User: The target is a bacterial two-component system response regulatory protein.

Target sequence: MKILFIEDHPLKQAQINKFVVENFSDCQIESKNSYISGLKELIKNHSNYDVLLLDISMPNYDISSEDSGGDWMPLAGKNILKEMYLRDIPTKAIVVTMHGSFDDGTKITELDSELKKEFSDNYIGYVFYSQLNEDWKDKICQLLKTFEK

Starting nanobody, numbered sequentially like the target: QVQLVESGGGLVQAGGSLRLSCAASGRTSSLYGMGWFRQAQGKEREFVATIDLNDGSTYYTNSVKGRFTISRDDATNTVYLQMNSLKPEDTAIYYCAALVAKIDGGPDNPEYYAYWGQGTQVTVSS

Backbone model:
């Protein structure tokens, strides 16, 4: 099973990577730390991956709403799913988020419903990650099990 | 489920050499890279060197380039740090660390490393 993980938070990335390789044999993980690097990898090499792990709250490197020539992308992971849809990239995606709500007040349960409607060919579901508990471990195993061999 | 055990530390005079070893055991097939960090007394842990276990690429912090060499022995799951032309400022606890995924960008951030050894003391006397 080969996984692409698009995630900018180093500790979250390392903890999830460690757990996944400890619980799935013959697992290979490639991590990308930004919207741009993750999207480039999907465009070029999506056929090399069985599943995408995807953060929603992933800034562009130079996040600015107005000043330095970059657009604000508060839902970068949703934009990745949109680009996959527009490009007919068939990779299955699991959202892994630390947030129960987002900048516009949207809750993760509402976003989940929206993603299931708009990106049903790619989006499988979400995992709520927290450093304060281990609930995410059972959920991520449940969702990844369908890609095991 | 990976354990890292360092060895080869000790006391050496300035200008001397030491070779550190890090033996990996357990589920070592999940390892993507192995490397070394060091921590001097009262300072933060800093990157020294890492080797990619898939393609053999090596990465060094600038202060050790040309003096330190990282290498591996795939038969024994062991990584080595050959330290030549040692200076008093190389005095630190040296930690072995391992990556389980290919990381975008450089391997110098300790937060990406999933496994850590106990450390071995290196002391360089003037």
């Amino acid at each position: 099973m080969k996984i692409l993980f698009i995630e900018d938070h180093p500790l979250k990335q390392a903890q999830i990577n460690k757990f996944v390789v400890e619980n799935f044999s013959d697992c290979q993980i490639e991590s990308k730390n930004s919207y741009i690097s993750g999207l480039k990898e999907l465009i070029k090499n999506h056929s090399n991956y069985d599943v995408l792990l995807l953060d929603i709250s992933m800034p562009n490197y130079d996040i600015s709403s107005e000043d330095s020539g970059g657009d604000w992308m508060p839902l970068a992971g949703k934009n990745i799913l949109k680009e996959m849809y527009l490009r007919d990239i068939p990779t299955k995606a699991i959202v892994v988020t630390m947030h129960g709500s987002f900048d516009d007040g949207t809750k993760i349960t509402e976003l989940d419903s929206e993603l299931k409607k708009e990106f049903s060919d790619n989006y499988i579901g979400y995992v709520f990650y927290s450093q304060l508990n281990e609930d995410w471990k059972d959920k991520i195993c449940q969702l990844l099990k369908t890609f095991e061999k | 489920q990976v354990q890292l055990v360092e060895s080869g530390g000790g006391l050496v005079q300035a200008g001397g050499s030491l070779r550190l070893s890090c033996a990996a055991s357990g589920r070592t097939s999940s390892l993507y890279g192995m490397g070394w960090f060091r921590q001097a007394q009262g300072k933060e842990r800093e990157f020294v060197a890492t080797i990619d276990l898939n393609d053999g690429s090596t990465y060094y912090t600038n202060s050790v380039k040309g003096r330190f060499t990282i290498s591996r022995d795939d038969a024994t799951n062991t990584v080595y740090l050959q330290m030549n032309s040692l200076k008093p400022e190389d005095t630190a606890i040296y930690y072995c660390a391992a990556l389980v995924a290919k990381i975008d960008g450089g391997p110098d951030n300790p937060e990406y490393y999933a496994y850590w050894g106990q450390g071995t003391q290196v002391t360089v006397s003037s």

Advisor: All structures and binding changes discussed here are computational predictions, not experimental observations.

User: What happens with R to Y at position 27 of the nanobody, together with Y to Q at 112?

Advisor: Predicted binding is greatly reduced. Originally, R27 in CDR1 lies against target E22 and hydrogen-bonds to its backbone, while Y112 in CDR3 rests on target P10 and Q13 and bonds to N33. The mutant has no reliable pose, and either mutation could be responsible.

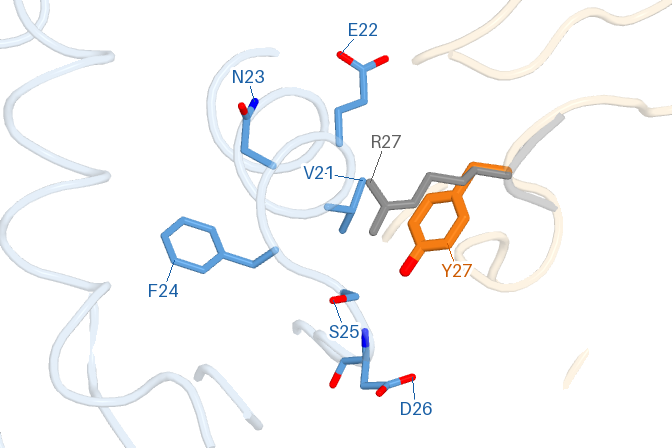
R to Y at 27, overlaid on the baseline pose near target V21 and E22, with the old side chain gray, the new one orange and target residues blue. In every panel, a dashed line is a polar contact in that particular model; a bond that most other predictions lack is treated as absent in the text.

User: And D to T at 104 with Y to V at 115, both in CDR3?

Advisor: Predicted binding is sharply reduced, leaving the pose uncertain. D104 forms a salt bridge with target K32, and Y115 lies against target K18 and hydrogen-bonds to E22. Threonine lacks the charge and valine the ring and hydroxyl, so both losses may matter.

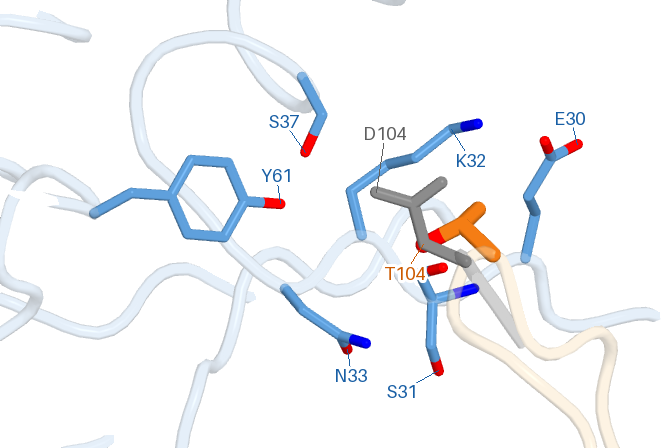
D to T at 104, overlaid on the baseline pose near target S31, K32 and S37.

User: What about P to L at 107?

Advisor: Predicted binding is improved, and this mutant becomes the baseline. Neither residue touches the target consistently, so contacts do not explain the gain. Removing proline's backbone constraint may let CDR3 settle differently.

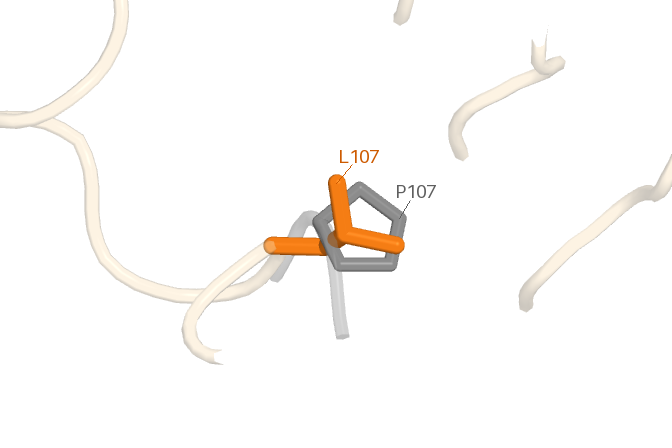
P to L at 107, with no target residue near enough to show.

User: How does Y to G at 115 do?

Advisor: It greatly reduces predicted binding, and no dependable pose emerges. Glycine offers nothing to lay against target K18 or bond to E22. As the only mutation here, it suggests that the tyrosine is an anchor.

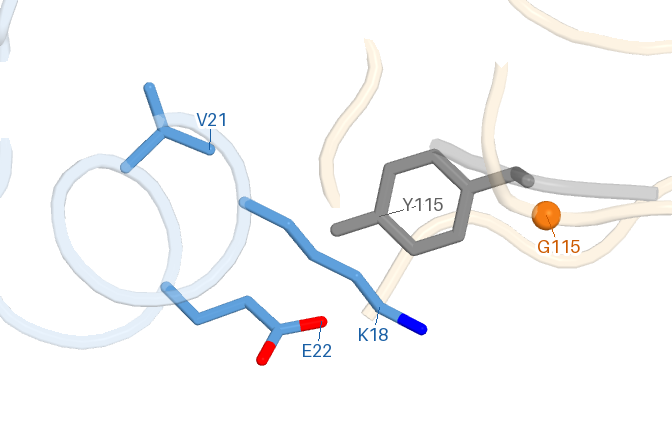
Y to G at 115, overlaid on the baseline pose near target K18, V21 and E22.

User: Suppose S goes to N at 30 and G to T at 105?

Advisor: The pair improves predicted binding, and both join the baseline. In CDR1, N30 sits against target V21 as serine does. In CDR3, G105 only grazes target N33, whereas T105 bonds to it through the backbone and also touches and hydrogen-bonds to target D62. Nanobody D104 gives up its own bond to N33 and trades one like-charged target neighbor, D62, for another, E30. The threonine's contacts are a plausible cause, but neither mutation is tested alone.

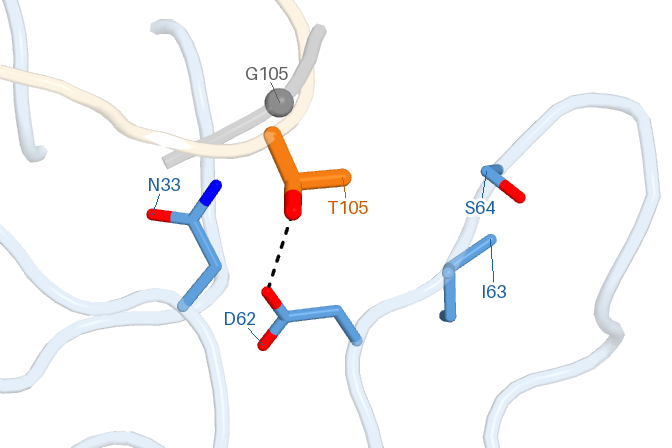
G to T at 105, near target N33 and D62.

User: What does N to Q at 109 do?

Advisor: Predicted binding is reduced. Both amides only brush target P10, so the contacts give no clear reason.

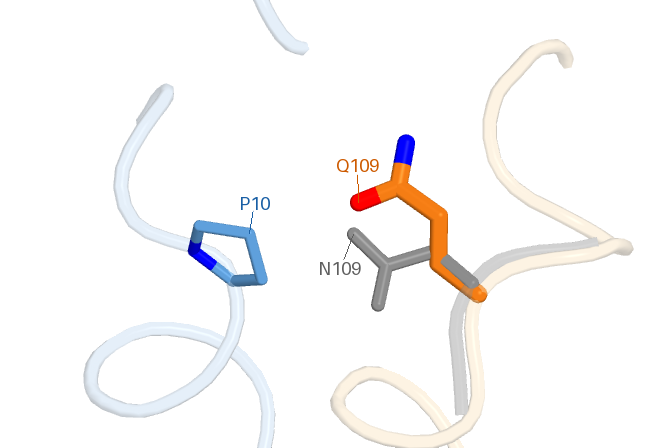
N to Q at 109, near target P10.

User: And K to Y at 102?

Advisor: Here predicted binding is greatly reduced. This CDR3 residue keeps its backbone hydrogen bonds to target strand residues I29 and S31, and still lies against E30. The likely loss is the positive charge beside that glutamate.

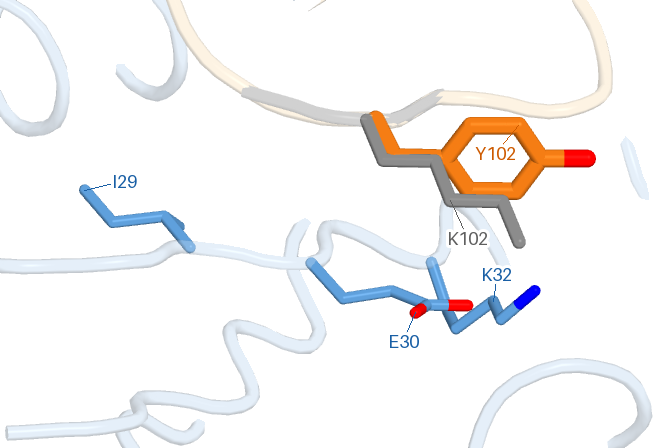
K to Y at 102, near target I29, E30 and K32.

User: What about I to N at 103?

Advisor: Predicted binding is essentially unchanged, so the baseline stays. Isoleucine hardly reaches target Q13 and S31, while asparagine contacts S31 and hydrogen-bonds to Q13 and N33. However, nanobody R27 loses a bond to the backbone of target V21, and T105 changes how it bonds to N33. New polar contacts may merely repay the cost of displacing water.

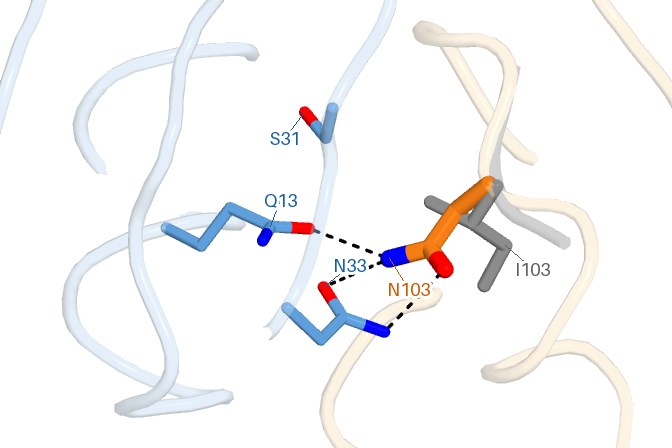
I to N at 103, near target Q13, S31 and N33.

User: How about reversing a charge, E to R at 111?

Advisor: That reduces predicted binding, although arginine touches target P10 as well as the L11 that glutamate contacts. Neither residue forms a salt bridge, and the contacts leave the decline unexplained.

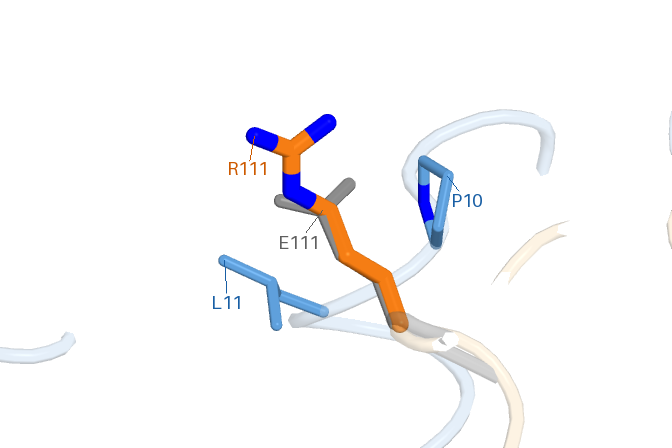
E to R at 111, near target P10 and L11.

User: And R to E at 27 with I to V at 103?

Advisor: Predicted binding is heavily reduced. R27 bonds to the backbone of target V21 and E22, whereas E27 makes no lasting contact. Glutamate cannot donate those bonds and may be repelled by E22. V103, like isoleucine, only skims the target, so position 27 is the likelier cause, though it is not isolated.

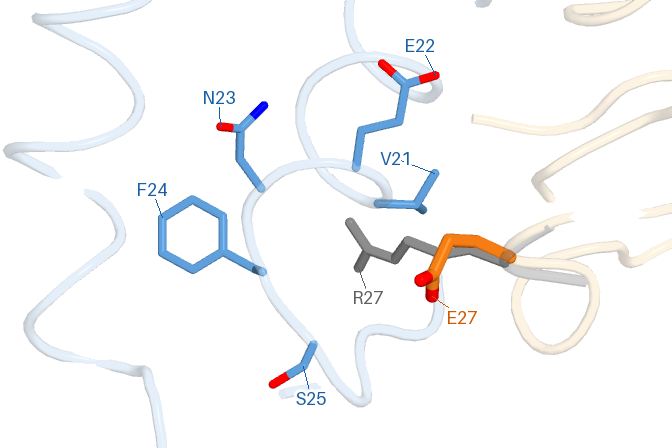
R to E at 27, near target V21 and E22.

User: What happens with A to L at 101?

Advisor: Predicted binding is greatly reduced, with no trustworthy pose. A101 nestles against N17 on a target helix and I29 on the neighboring strand, where a branched leucine probably cannot fit.

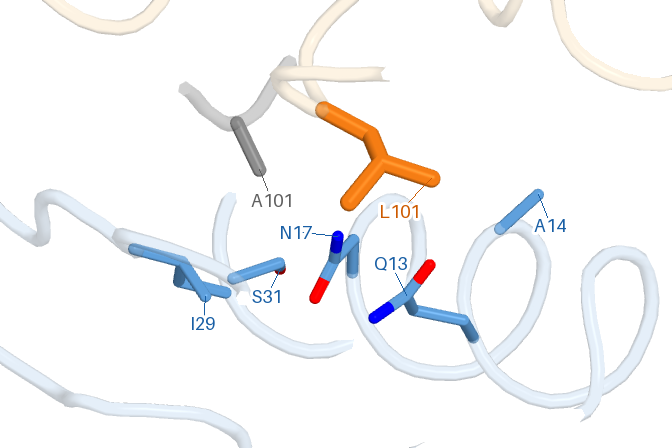
A to L at 101, near target N17, I29 and S31.

User: And A to M at 101?

Advisor: Methionine also reduces predicted binding greatly. It reaches target Q13 and S31 in addition to N17 and I29, but nanobody E111 loses contact with target L11, and Y112 with Q13. Both substitutions suggest that bulk here displaces the rest of CDR3.

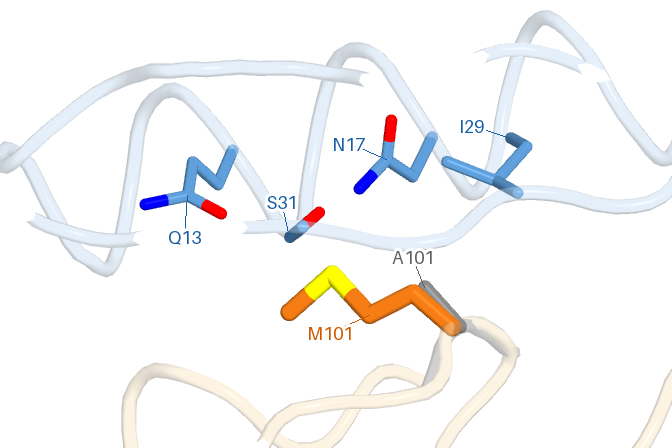
A to M at 101, near target Q13, N17, I29 and S31.

User: What about G to A at 33 with A to V at 114?

Advisor: Predicted binding is improved, and both mutations carry forward. Nanobody position 33, in CDR1, has no regular target contact either way. V114 keeps alanine's contact with target K18 and adds A14, while Y112 loses some packing against target N33. Valine may cover this nonpolar patch of helix better, but an indirect contribution from position 33 remains possible.

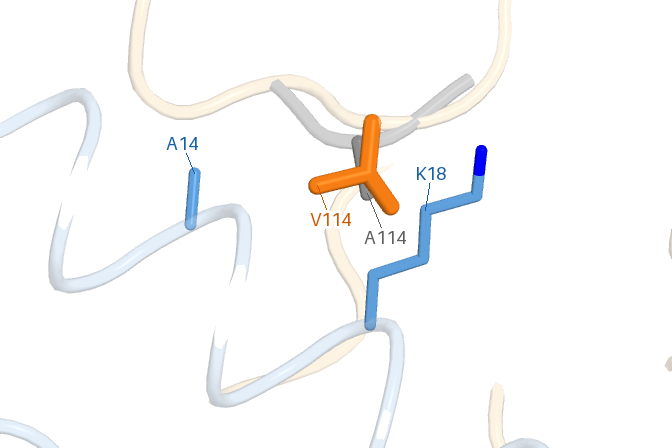
A to V at 114, near target A14 and K18.

User: How does Y to F at both 112 and 115 fare?

Advisor: Predicted binding is strongly reduced. The rings still rest on target P10 and Q13, and on K18, respectively, but their hydrogen bonds to target N33 and E22 disappear. At least one hydroxyl therefore seems important.

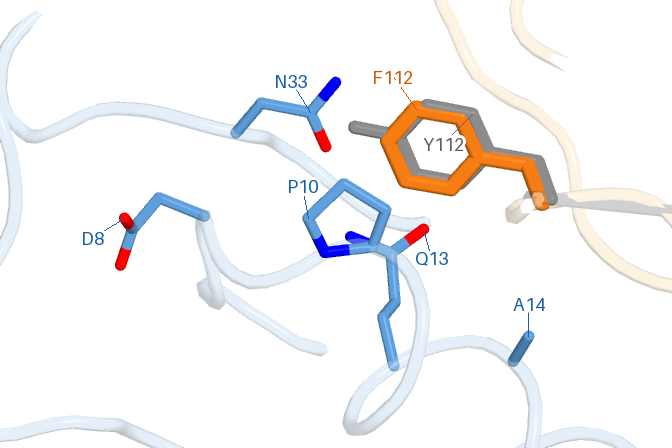
Y to F at 112, near target P10, Q13 and N33.

User: And N to M at 30 with K to Q at 102?

Advisor: Together they greatly reduce predicted binding. In the current baseline, N30 hydrogen-bonds to the backbone of target V21, and K102 forms a salt bridge with target E30. The replacements still touch those residues but lose both interactions, and nanobody R27 loses its bond to target E22. The cost cannot be divided between the mutations.

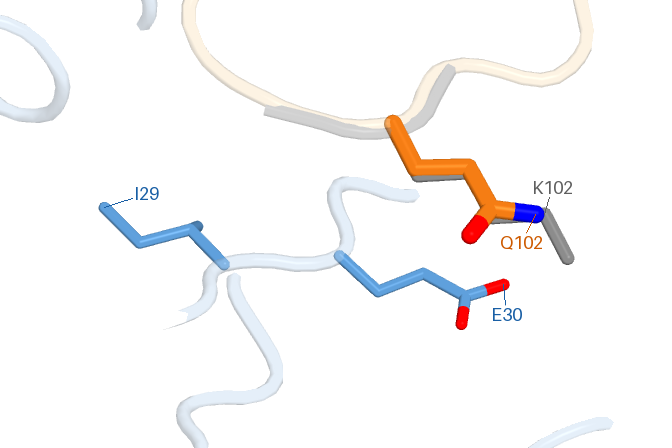
K to Q at 102, near target I29 and E30.

User: What about I to R at 103 with D to E at 104?

Advisor: Predicted binding is reduced. R103 gains hydrogen bonds to target Q13 and N33, and E104 keeps the salt bridge to target K32 while avoiding E30. Yet nanobody T105 loses its backbone bond to N33 and its packing on target D62, so the longer side chains may shift the loop.

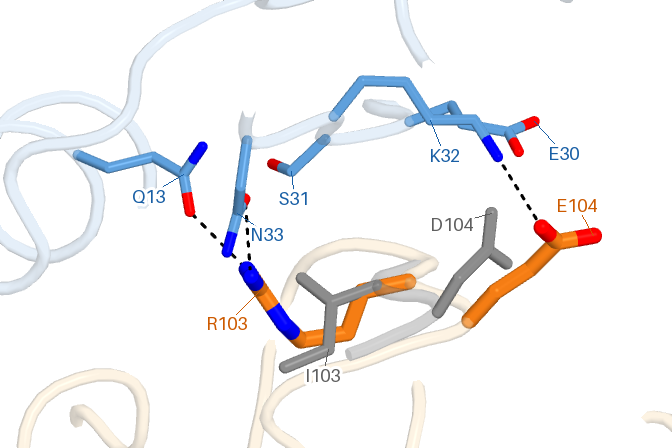
I to R at 103 and D to E at 104, near target Q13, E30, K32 and N33.

User: And N to L at 109 with V to E at 114?

Advisor: This mutant's predicted binding is greatly reduced. L109 loses the faint contact with target P10. E114 still touches target A14 and K18, but forms no salt bridge. Elsewhere, nanobody N30, A101 and K102 lose interactions with target V21, N17 and E30, respectively. A charge may suit the A14 patch poorly, though position 109 is also sensitive on its own.

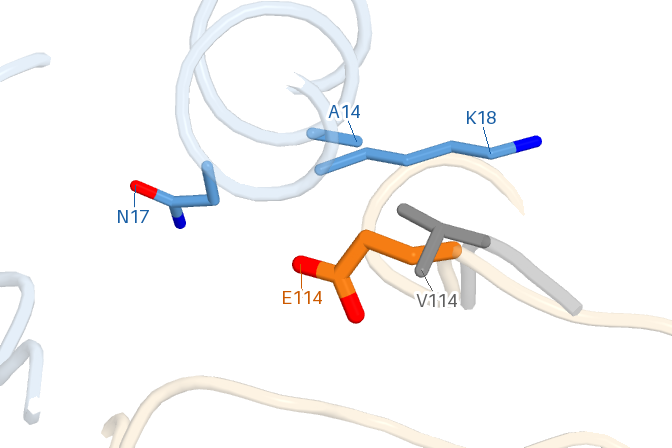
V to E at 114, near target A14, N17 and K18.

User: What does K to M at 102 with E to Q at 111 do?

Advisor: It reduces predicted binding substantially. M102 keeps the backbone bonds to target I29 and S31 but loses the salt bridge to E30. Q111 touches target P10 and L11 just as glutamate does. It may contribute, but every mutant lacking the charge at 102 fares poorly.

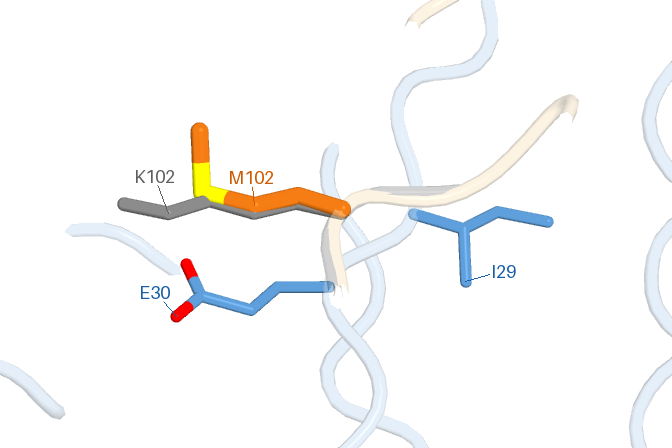
K to M at 102, near target I29 and E30.

User: Which design is best overall?

Advisor: The current baseline, whose predicted binding is greatly improved over the start, with a confidently modelled interface. It carries S to N at 30, G to A at 33, G to T at 105, P to L at 107 and A to V at 114.

Its sequence is: QVQLVESGGGLVQAGGSLRLSCAASGRTSNLYAMGWFRQAQGKEREFVATIDLNDGSTYYTNSVKGRFTISRDDATNTVYLQMNSLKPEDTAIYYCAALVAKIDTGLDNPEYYVYWGQGTQVTVSS

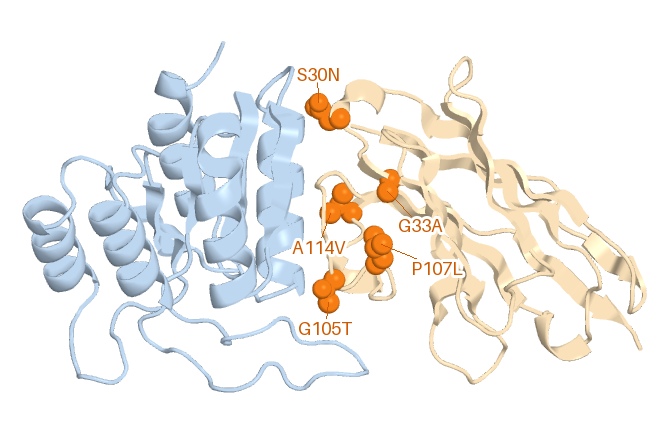
The final complex, with the target pale blue, the nanobody pale orange and side chains that differ from the start as orange spheres.

User: What does this target want from a binder?

Advisor: The predictions favor a CDR3 that pairs backbone to backbone with target I29 and S31, with a small residue at 101, lysine at 102 facing target E30 and an acid at 104 facing K32. Along the target helix, they favor tyrosines at 112 and 115, combining ring packing with hydrogen bonds to target N33 and E22. In CDR1, R27 and N30 supply donors for the backbone of target E22 and V21.

Threonine at 105 beside target D62 and valine at 114 against target A14 and K18 also look suitable, though each arrives with another mutation. Away from the interface, leucine is favored over proline at 107.

The predictions argue against bulk at 101, neutralizing 102, removing both tyrosine hydroxyls or replacing N109 and E111, and probably against acids at 27 and 114. Extra contacts alone, as at 101 and 103, do not ensure better predicted binding.